Scientist: The target is a cyanobacterial RelE/ParE family toxin from a type II toxin-antitoxin system: MTHRILITPLANQDIDAHVNYLRVYNEKAAFRLFDAIRLTLTQIAKIPKIGVSYPLQNSRLAGLRKWPVKDFSNYIIFYLEKPEQIEVVRILHGARDVRFVLENDSSLD

The starting binder is a nanobody: QVQLQESGGGLVQAGGSLRLSCAASGRLFRLYAMGWFRKAPGKEREFVAAISSDGDSTYYADSVKGRFAFSRDNAKNTVYLQMNSLKPEDTAVYYCVAIMILDPDNPDNYAAAYWGQGTQVTVSS

Predicted starting complex, target first:
């Protein structure tokens, strides 16, 4: 792993919310989602530029990239590449208004 | 959300033993690998030990191998660090950590999700 992964508090809350929501209906799928997030984050750490550029007006997120969670493509990882780390800003479900959420995001505060 | 609370720290003479506990709240505890890190005055925070989510794999810093034993009880949402043959160099604040990503080949390269508040361990000569 060439970059260290920093998961913001809001991104941790995103993971917990997604996994807990799914767990009510399908515990096996919820555990697979958790593992898929872990594996996808490991992939991003090895290849930081794998994500598609996702430009916003929110200058605090300049350089944001997005990448879908492996096997759970409705869950999208939004991250920033920094000199020595990958900052995971949010992990959002694609059915949400993700652009609105990110334009108002305070994960790095 | 996972909240972590350490206990079991204290003052002990060199050669003695302590057992640290870390109680976790939250329903997702058993999905995380868990770790112990320590911070001594004037030193960088350092990795001490890690345990896989199922408890089957444990990893130790070279400075503690053979002296420390890490275990977890997923039914009680608790992890334990048995610290034997303690040395003054083990004096530090010990932090329990829920780990999202642990690289078994390089445990210093980790992605922490949640940190405890720490418990002081002091080893006197």
């Amino acid at each position: 792993m060439t970059h260290r992964i920093l998961i913001t508090p809001l991104a941790n809350q995103d993971i917990d919310a997604h996994v807990n929501y799914l767990r009510v209906y399908n515990e096996k799928a919820a555990f697979r989602l958790f593992d898929a997030i872990r594996l996808t984050l490991t992939q991003i750490a090895k290849i930081p530029k794998i994500g598609v550029s996702y430009p916003l007006q929110n200058s605090r997120l300049a350089g944001l990239r997005k990448w879908p969670v492996k096997d759970f493509s409705n869950y999208i990882i939004f991250y920033l590449e920094k000199p020595e780390q990958i900052e995971v800003v949010r992990i959002l479900h694609g059915a949400r208004d993700v652009r609105f959420v990110l334009e108002n995001d305070s994960s790095l505060d | 959300q996972v909240q972590l609370q350490e206990s079991g720290g204290g003052l002990v003479q060199a050669g003695g033993s302590l057992r640290l506990s870390c109680a976790a709240s939250g329903r997702l505890f058993r999905l995380y690998a868990m770790g112990w890190f320590r911070k001594a005055p004037g030193k960088e925070r350092e990795f001490v030990a890690a345990i896989s989510s199922d408890g089957d794999s444990t990893y130790y810093a070279d400075s503690v191998k053979g002296r420390f034993a890490f275990s977890r009880d997923n039914a009680k949402n608790t992890v334990y660090l048995q610290m034997n043959s303690l040395k003054p160099e083990d004096t530090a604040v010990y932090y329990c950590v829920a780990i999202m990503i642990l690289d078994p080949d390089n445990p210093d390269n980790y992605a922490a999700a949640y940190w405890g508040q720490g418990t002081q361990v002091t080893v006197s000569s």

Where does it sit?

Colleague: Its CDR1 and CDR3 loops cover a helical face of the target, including Asn12, Asp16, Val19, Phe34 and Arg38, and reach strand residues Ile5 and Ile7. Numbering runs sequentially along each chain, with no antibody scheme. All structures and binding outcomes here are computed predictions, not measurements.

Scientist: The starting design is our template, and the first round is L28F+Y114W. Binder Leu28 rests on target Asp16, Val19 and Asn20, while Tyr114 lies against target Asn12 and hydrogen-bonds to Asp16. I can only afford improvements. Does this qualify?

Colleague: It doesn't; predicted binding goes down. Phe28 trades target Asp16 for Arg23, and neither Trp114 nor binder Tyr32 hydrogen-bonds to Asp16. Leaving that carboxylate without its donors is probably costly.

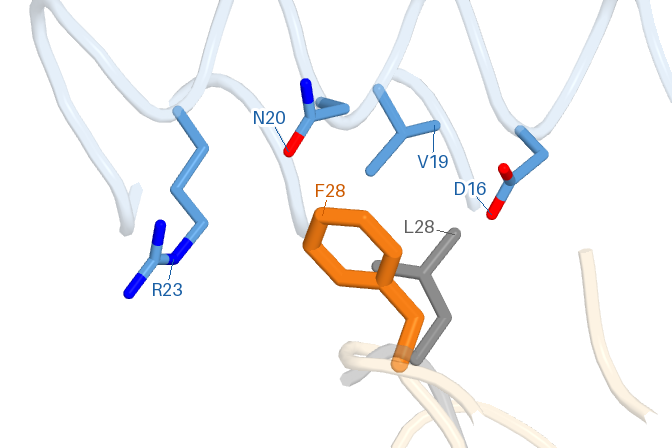
L28F near target Asp16, Val19, Asn20 and Arg23, with the old side chain gray, the new one orange and target residues blue. In every panel, a dashed line is a polar contact in that particular model; the text follows the consensus of the predictions, so the two can differ.

Scientist: Next is L28G+L31M+I101F. Besides Leu28, this replaces binder Leu31, against target Phe31 and Phe34, and Ile101, against Leu41. What happens to the strength of the complex?

Colleague: It weakens greatly in the prediction, with no reliable placement of the binder. Glycine removes a packing side chain, but any of the edits could be responsible.

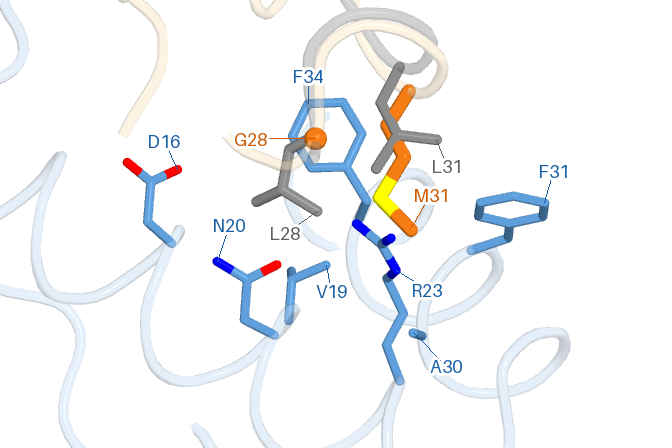
L28G and L31M near target Val19, Phe31 and Phe34.

Scientist: In Y32M+Y114F, both binder tyrosines start out bonded to target Asp16, and Tyr32 also touches Phe34. Is recognition compromised?

Colleague: Yes, severely, according to the model, which finds no convincing arrangement. Neither replacement has a hydroxyl, so losing the bonds to Asp16 is a plausible cause.

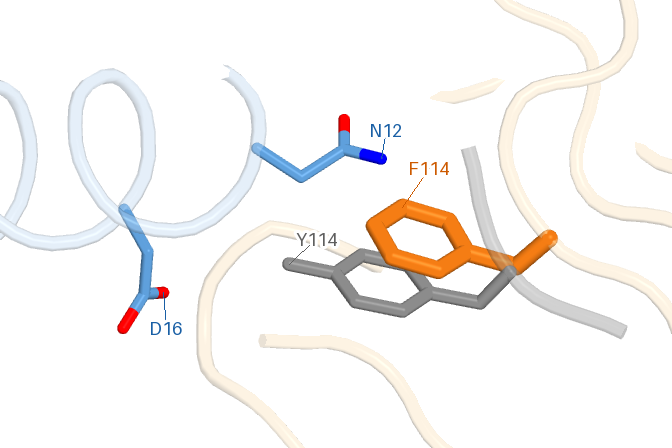
Y114F beside target Asn12 and Asp16.

Scientist: L28F+Y32K+A111I changes Leu28 and Tyr32 around target Asp16, plus binder Ala111, which sits on target Ile5. Does it make the cut?

Colleague: No, predicted binding falls steeply, and the docking becomes uncertain. Lysine could in principle pair with aspartate, but it may be a poor substitute for a ring against target Phe34.

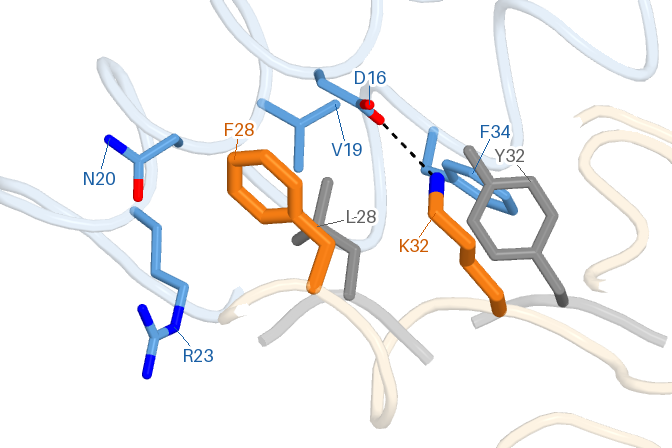
L28F and Y32K near target Asp16, Val19 and Phe34.

Scientist: L31R+Y32Q+Y110Q replaces the binder's Leu31 and Tyr32, both on target Phe34, and Tyr110, which grazes Arg4 and Ile5. How does the complex respond?

Colleague: It is predicted to be much weaker, with no trustworthy binding mode. Polar side chains probably suit the target's aromatic patch badly.

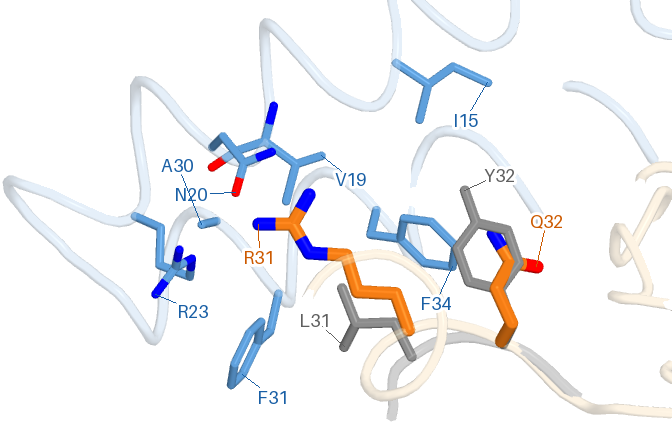
L31R and Y32Q near target Phe31 and Phe34, with the variant laid onto the earlier design's pose.

Scientist: A111G alone removes the binder methyl that meets target Ile5. Does that compromise recognition?

Colleague: Yes, predicted recognition declines. Gly111 hardly reaches Ile5, and binder Met100 loses target Ile15. Binder Ile101 picks up Ile5 and Arg30 meets target Phe31, apparently without compensating. The methyl likely supplies useful packing, and glycine may also loosen the loop.

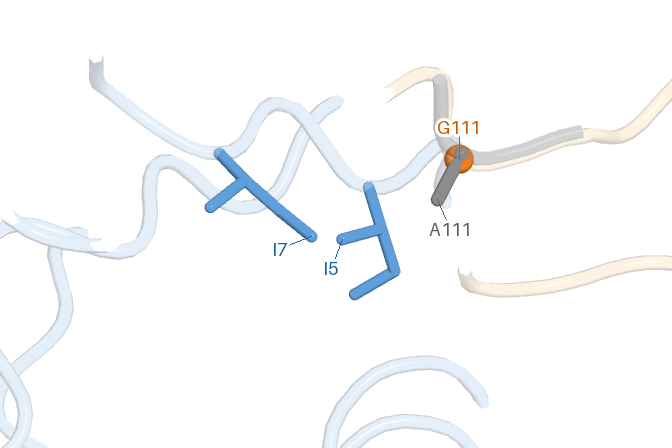
A111G beside target Ile5 and Ile7.

Scientist: Now M100I+N109D+Y110F. Binder Met100 contacts target Ile7, Ile15, Phe34 and Ile37, with a backbone hydrogen bond to Arg38. Asn109 and Tyr110 brush target Arg4. Is this an improvement?

Colleague: It isn't; modelled binding drops. Ile100 touches only target Ile7 and Arg38, and both it and binder Leu31 lose their backbone bonds to Arg38. Asp109 finds no stable partner, and Phe110 stays marginal. Isoleucine's branching near the backbone may fit poorly, though that edit isn't isolated.

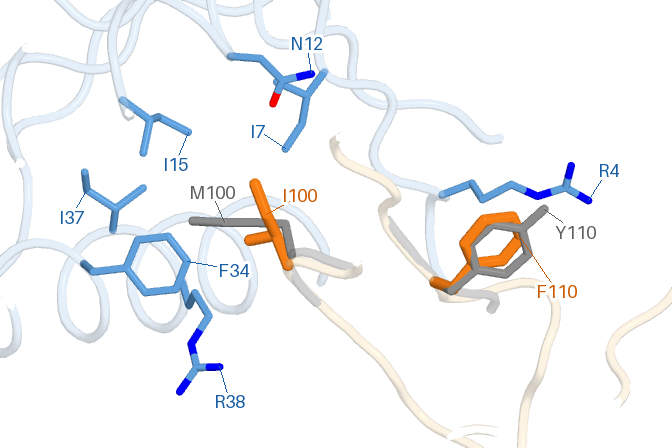
M100I and Y110F near target Arg4, Ile7, Phe34 and Arg38.

Scientist: What does I101Y do to the complex? Binder Ile101 currently touches only target Leu41.

Colleague: Nothing notable in the prediction, so the template stays. Tyr101 spreads across target Ile5, Arg38, Leu41 and Thr42, and binder Tyr110 gains a backbone bond with Ile5, while Met100 swaps target Ile15 for Leu41. There seems to be room for a ring, but the extra contact brings no clear benefit.

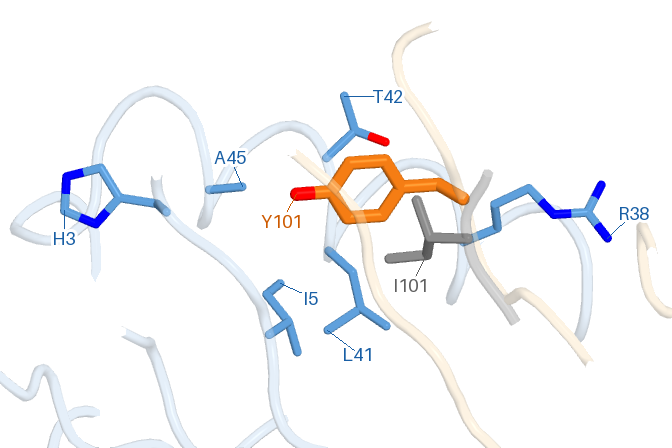
I101Y among target Ile5, Arg38, Leu41 and Thr42.

Scientist: R27L+Y114L replaces binder Arg27, close to the similarly charged target Arg23, and Tyr114, on target Asn12 and Asp16. Does recognition suffer?

Colleague: It is predicted to, yes. Neither leucine holds a contact, and binder Gln1 and Tyr32 also lose their hydrogen bonds to Asp16. That loss probably outweighs any relief from charge repulsion.

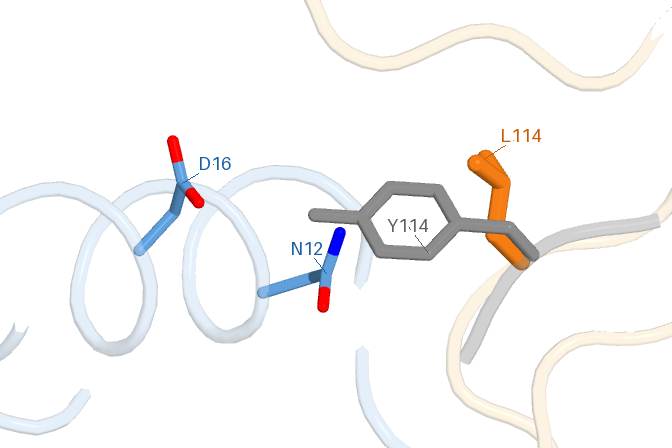
Y114L beside target Asn12 and Asp16.

Scientist: Consider M100L+N109R+A113S. Binder Met100 lies among target Ile7, Ile15, Phe34 and Ile37, Asn109 skims Arg4, and Ala113 bonds to Asn12 through its backbone. Does this qualify?

Colleague: It qualifies; predicted binding goes up, and this becomes the template. Leu100 gives up target Ile15 and Ile37 but keeps Ile7, Phe34 and the Arg38 bond. Ser113 adds a side-chain hydrogen bond to target Asn12, and Tyr114 now also bonds to Asn12's backbone and rests on Asp16. That richer polar network may outweigh placing Arg109 near target Arg4 and losing backbone bonds from binder Gln1 and Leu31. The credit can't be divided.

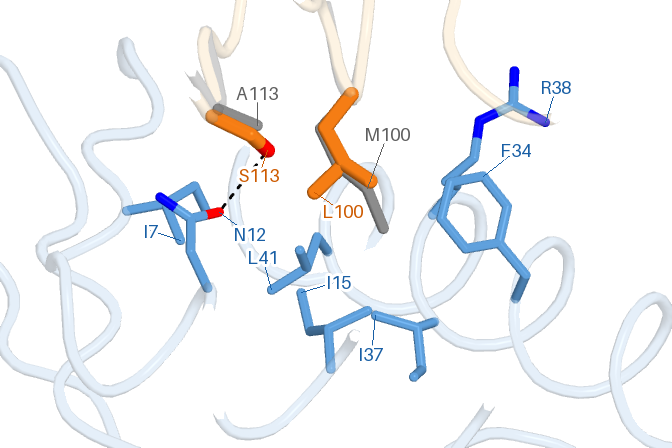
M100L and A113S near target Ile7, Asn12, Phe34 and Arg38.

Scientist: Y32W+R109Q changes binder Tyr32, on target Asp16 and Phe34, and that new arginine beside target Arg4. What does it do to binding strength?

Colleague: It weakens it sharply in the model. Trp32 keeps Phe34 but loses the Asp16 hydrogen bond, and binder Leu28 and Tyr114 no longer rest on Asp16. Gln109 only grazes target Thr2. Although binder Gln1 regains its Asp16 bond, disruption around that aspartate is the likelier cause.

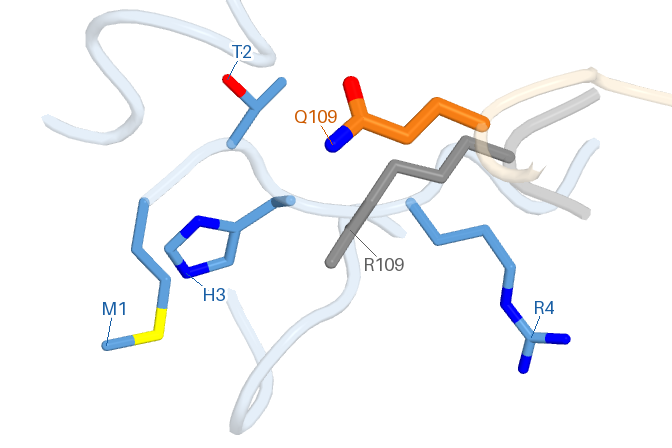
R109Q near target Thr2, His3 and Arg4.

Scientist: In L28T+A33S, binder Leu28 covers target Asp16, Val19 and Asn20, while Ala33 has no consistent contact. Is recognition compromised?

Colleague: No, predicted recognition improves, and both edits enter the template. Thr28 retains packing with Asp16 and Val19 and adds a hydrogen bond to Asp16. Having both a methyl and a hydroxyl seems to suit this mixed surface. Ser33 has no steady target partner, though it could help indirectly.

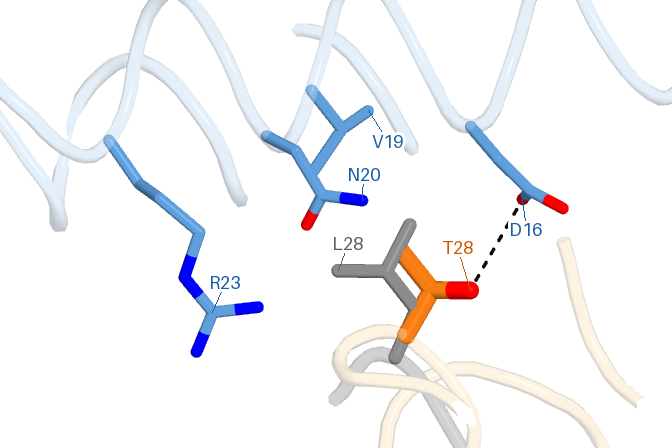
L28T beside target Asp16, Val19 and Asn20.

Scientist: L100K+Y110H replaces binder Leu100, against target Ile7, Phe34 and Arg38, and Tyr110, at the fringe of Ile5. Is it worth keeping?

Colleague: No, expected binding plunges, and the model can't place the binder with confidence. Lysine would put a positive charge in a greasy patch beside an arginine, making it the stronger suspect.

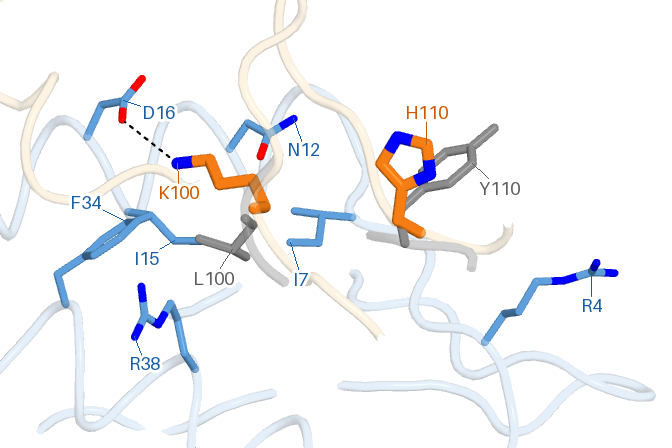
L100K and Y110H near target Ile7, Phe34 and Arg38.

Scientist: L31M+Y32F+Y114R alters binder Leu31, on target Phe31 and Phe34, and both tyrosines bonded to target Asp16. How does the complex fare?

Colleague: It is computed to be far weaker, with no dependable orientation. Phe32 keeps the ring without the hydroxyl, and Arg114 offers a complementary charge in a different shape. Asp16 may need precisely placed donors, although Met31 could contribute too.

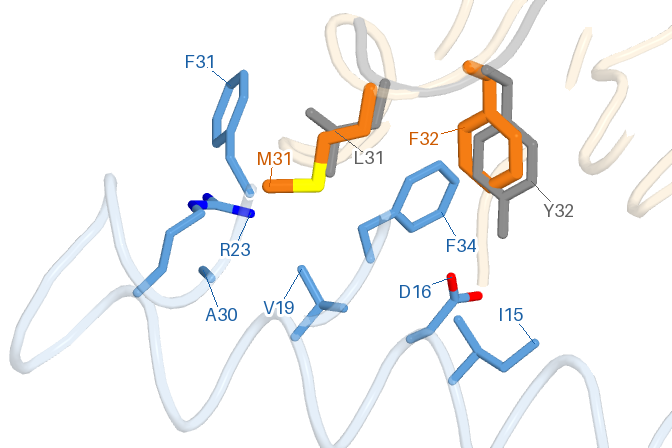
L31M and Y32F near target Asp16, Phe31 and Phe34.

Scientist: A112V changes a binder CDR3 alanine that has no lasting target contact. Does it compromise recognition?

Colleague: No, recognition is predicted to improve, so Val112 joins the template. It makes no lasting contact either, so contacts don't explain the gain. It might steady the loop between Ala111 and Ser113.

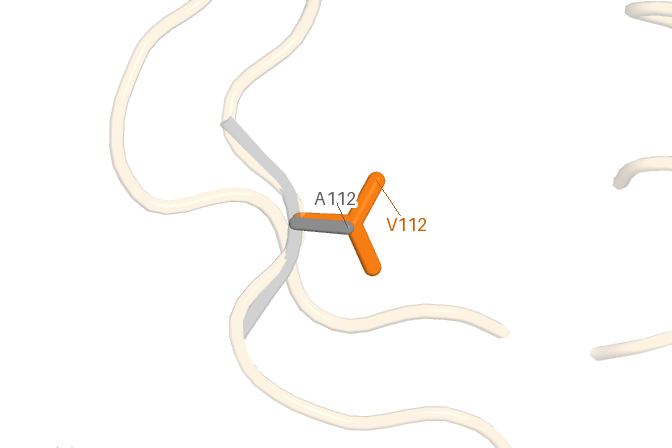
A112V, with no target residue close enough to be drawn.

Scientist: Take T28Q+R30Y+Y32V. Binder Thr28 and Tyr32 both hydrogen-bond to target Asp16, and Arg30 lies near target Arg23. Does this earn a place?

Colleague: It doesn't; predicted binding falls a long way, and no arrangement is convincing. Removing both hydroxyls from Asp16 is a likely reason, and the effect of Tyr30 can't be separated.

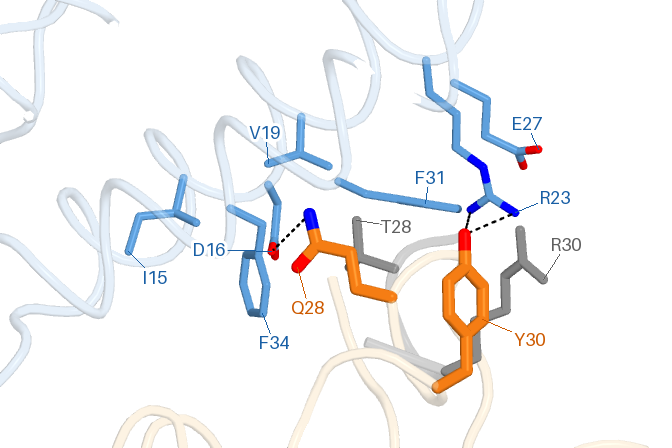
T28Q and R30Y near target Asp16, Val19 and Arg23.

Scientist: Which design comes out best overall?

Colleague: The template carrying L28T+A33S+M100L+N109R+A112V+A113S. It is predicted to bind far better than the start, with a confidently modelled interface: QVQLQESGGGLVQAGGSLRLSCAASGRTFRLYSMGWFRKAPGKEREFVAAISSDGDSTYYADSVKGRFAFSRDNAKNTVYLQMNSLKPEDTAVYYCVAILILDPDNPDRYAVSYWGQGTQVTVSS

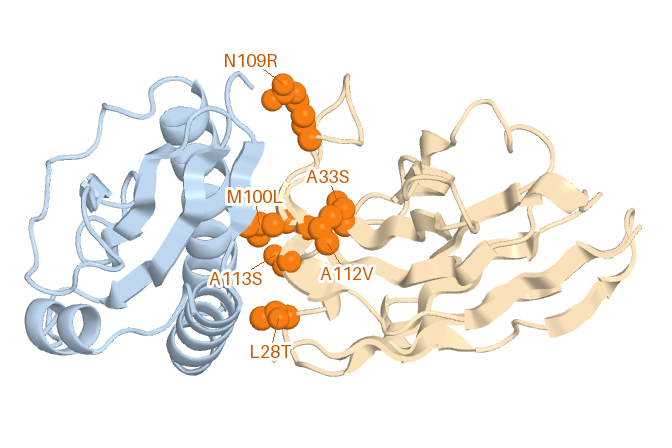
The whole final complex, with the target pale blue, the binder pale orange and side chains that differ from the start as orange spheres.

Scientist: So what does this target want from a binder?

Colleague: The predictions favor hydroxyls around its polar helix residues: binder Thr28, Tyr32 and Tyr114 on target Asp16, and Ser113 and Tyr114 on target Asn12. Alongside, they favor nonpolar packing, with Leu31 on target Phe31 and Phe34, Leu100 on Ile7 and Phe34 with its backbone bonded to Arg38, and Ala111 on Ile5. Binder position 101, by target Leu41, accepts isoleucine or tyrosine, and valine beats alanine at 112. Binder arginines near target Arg4 and Arg23 appear tolerated.

They argue against glycine at binder position 111 and against replacing Tyr32 or Tyr114, putting a charge at 31 or 100, or placing phenylalanine at 28. Apart from the glycine, those warnings come from combined edits, so the blame on any one is inferred.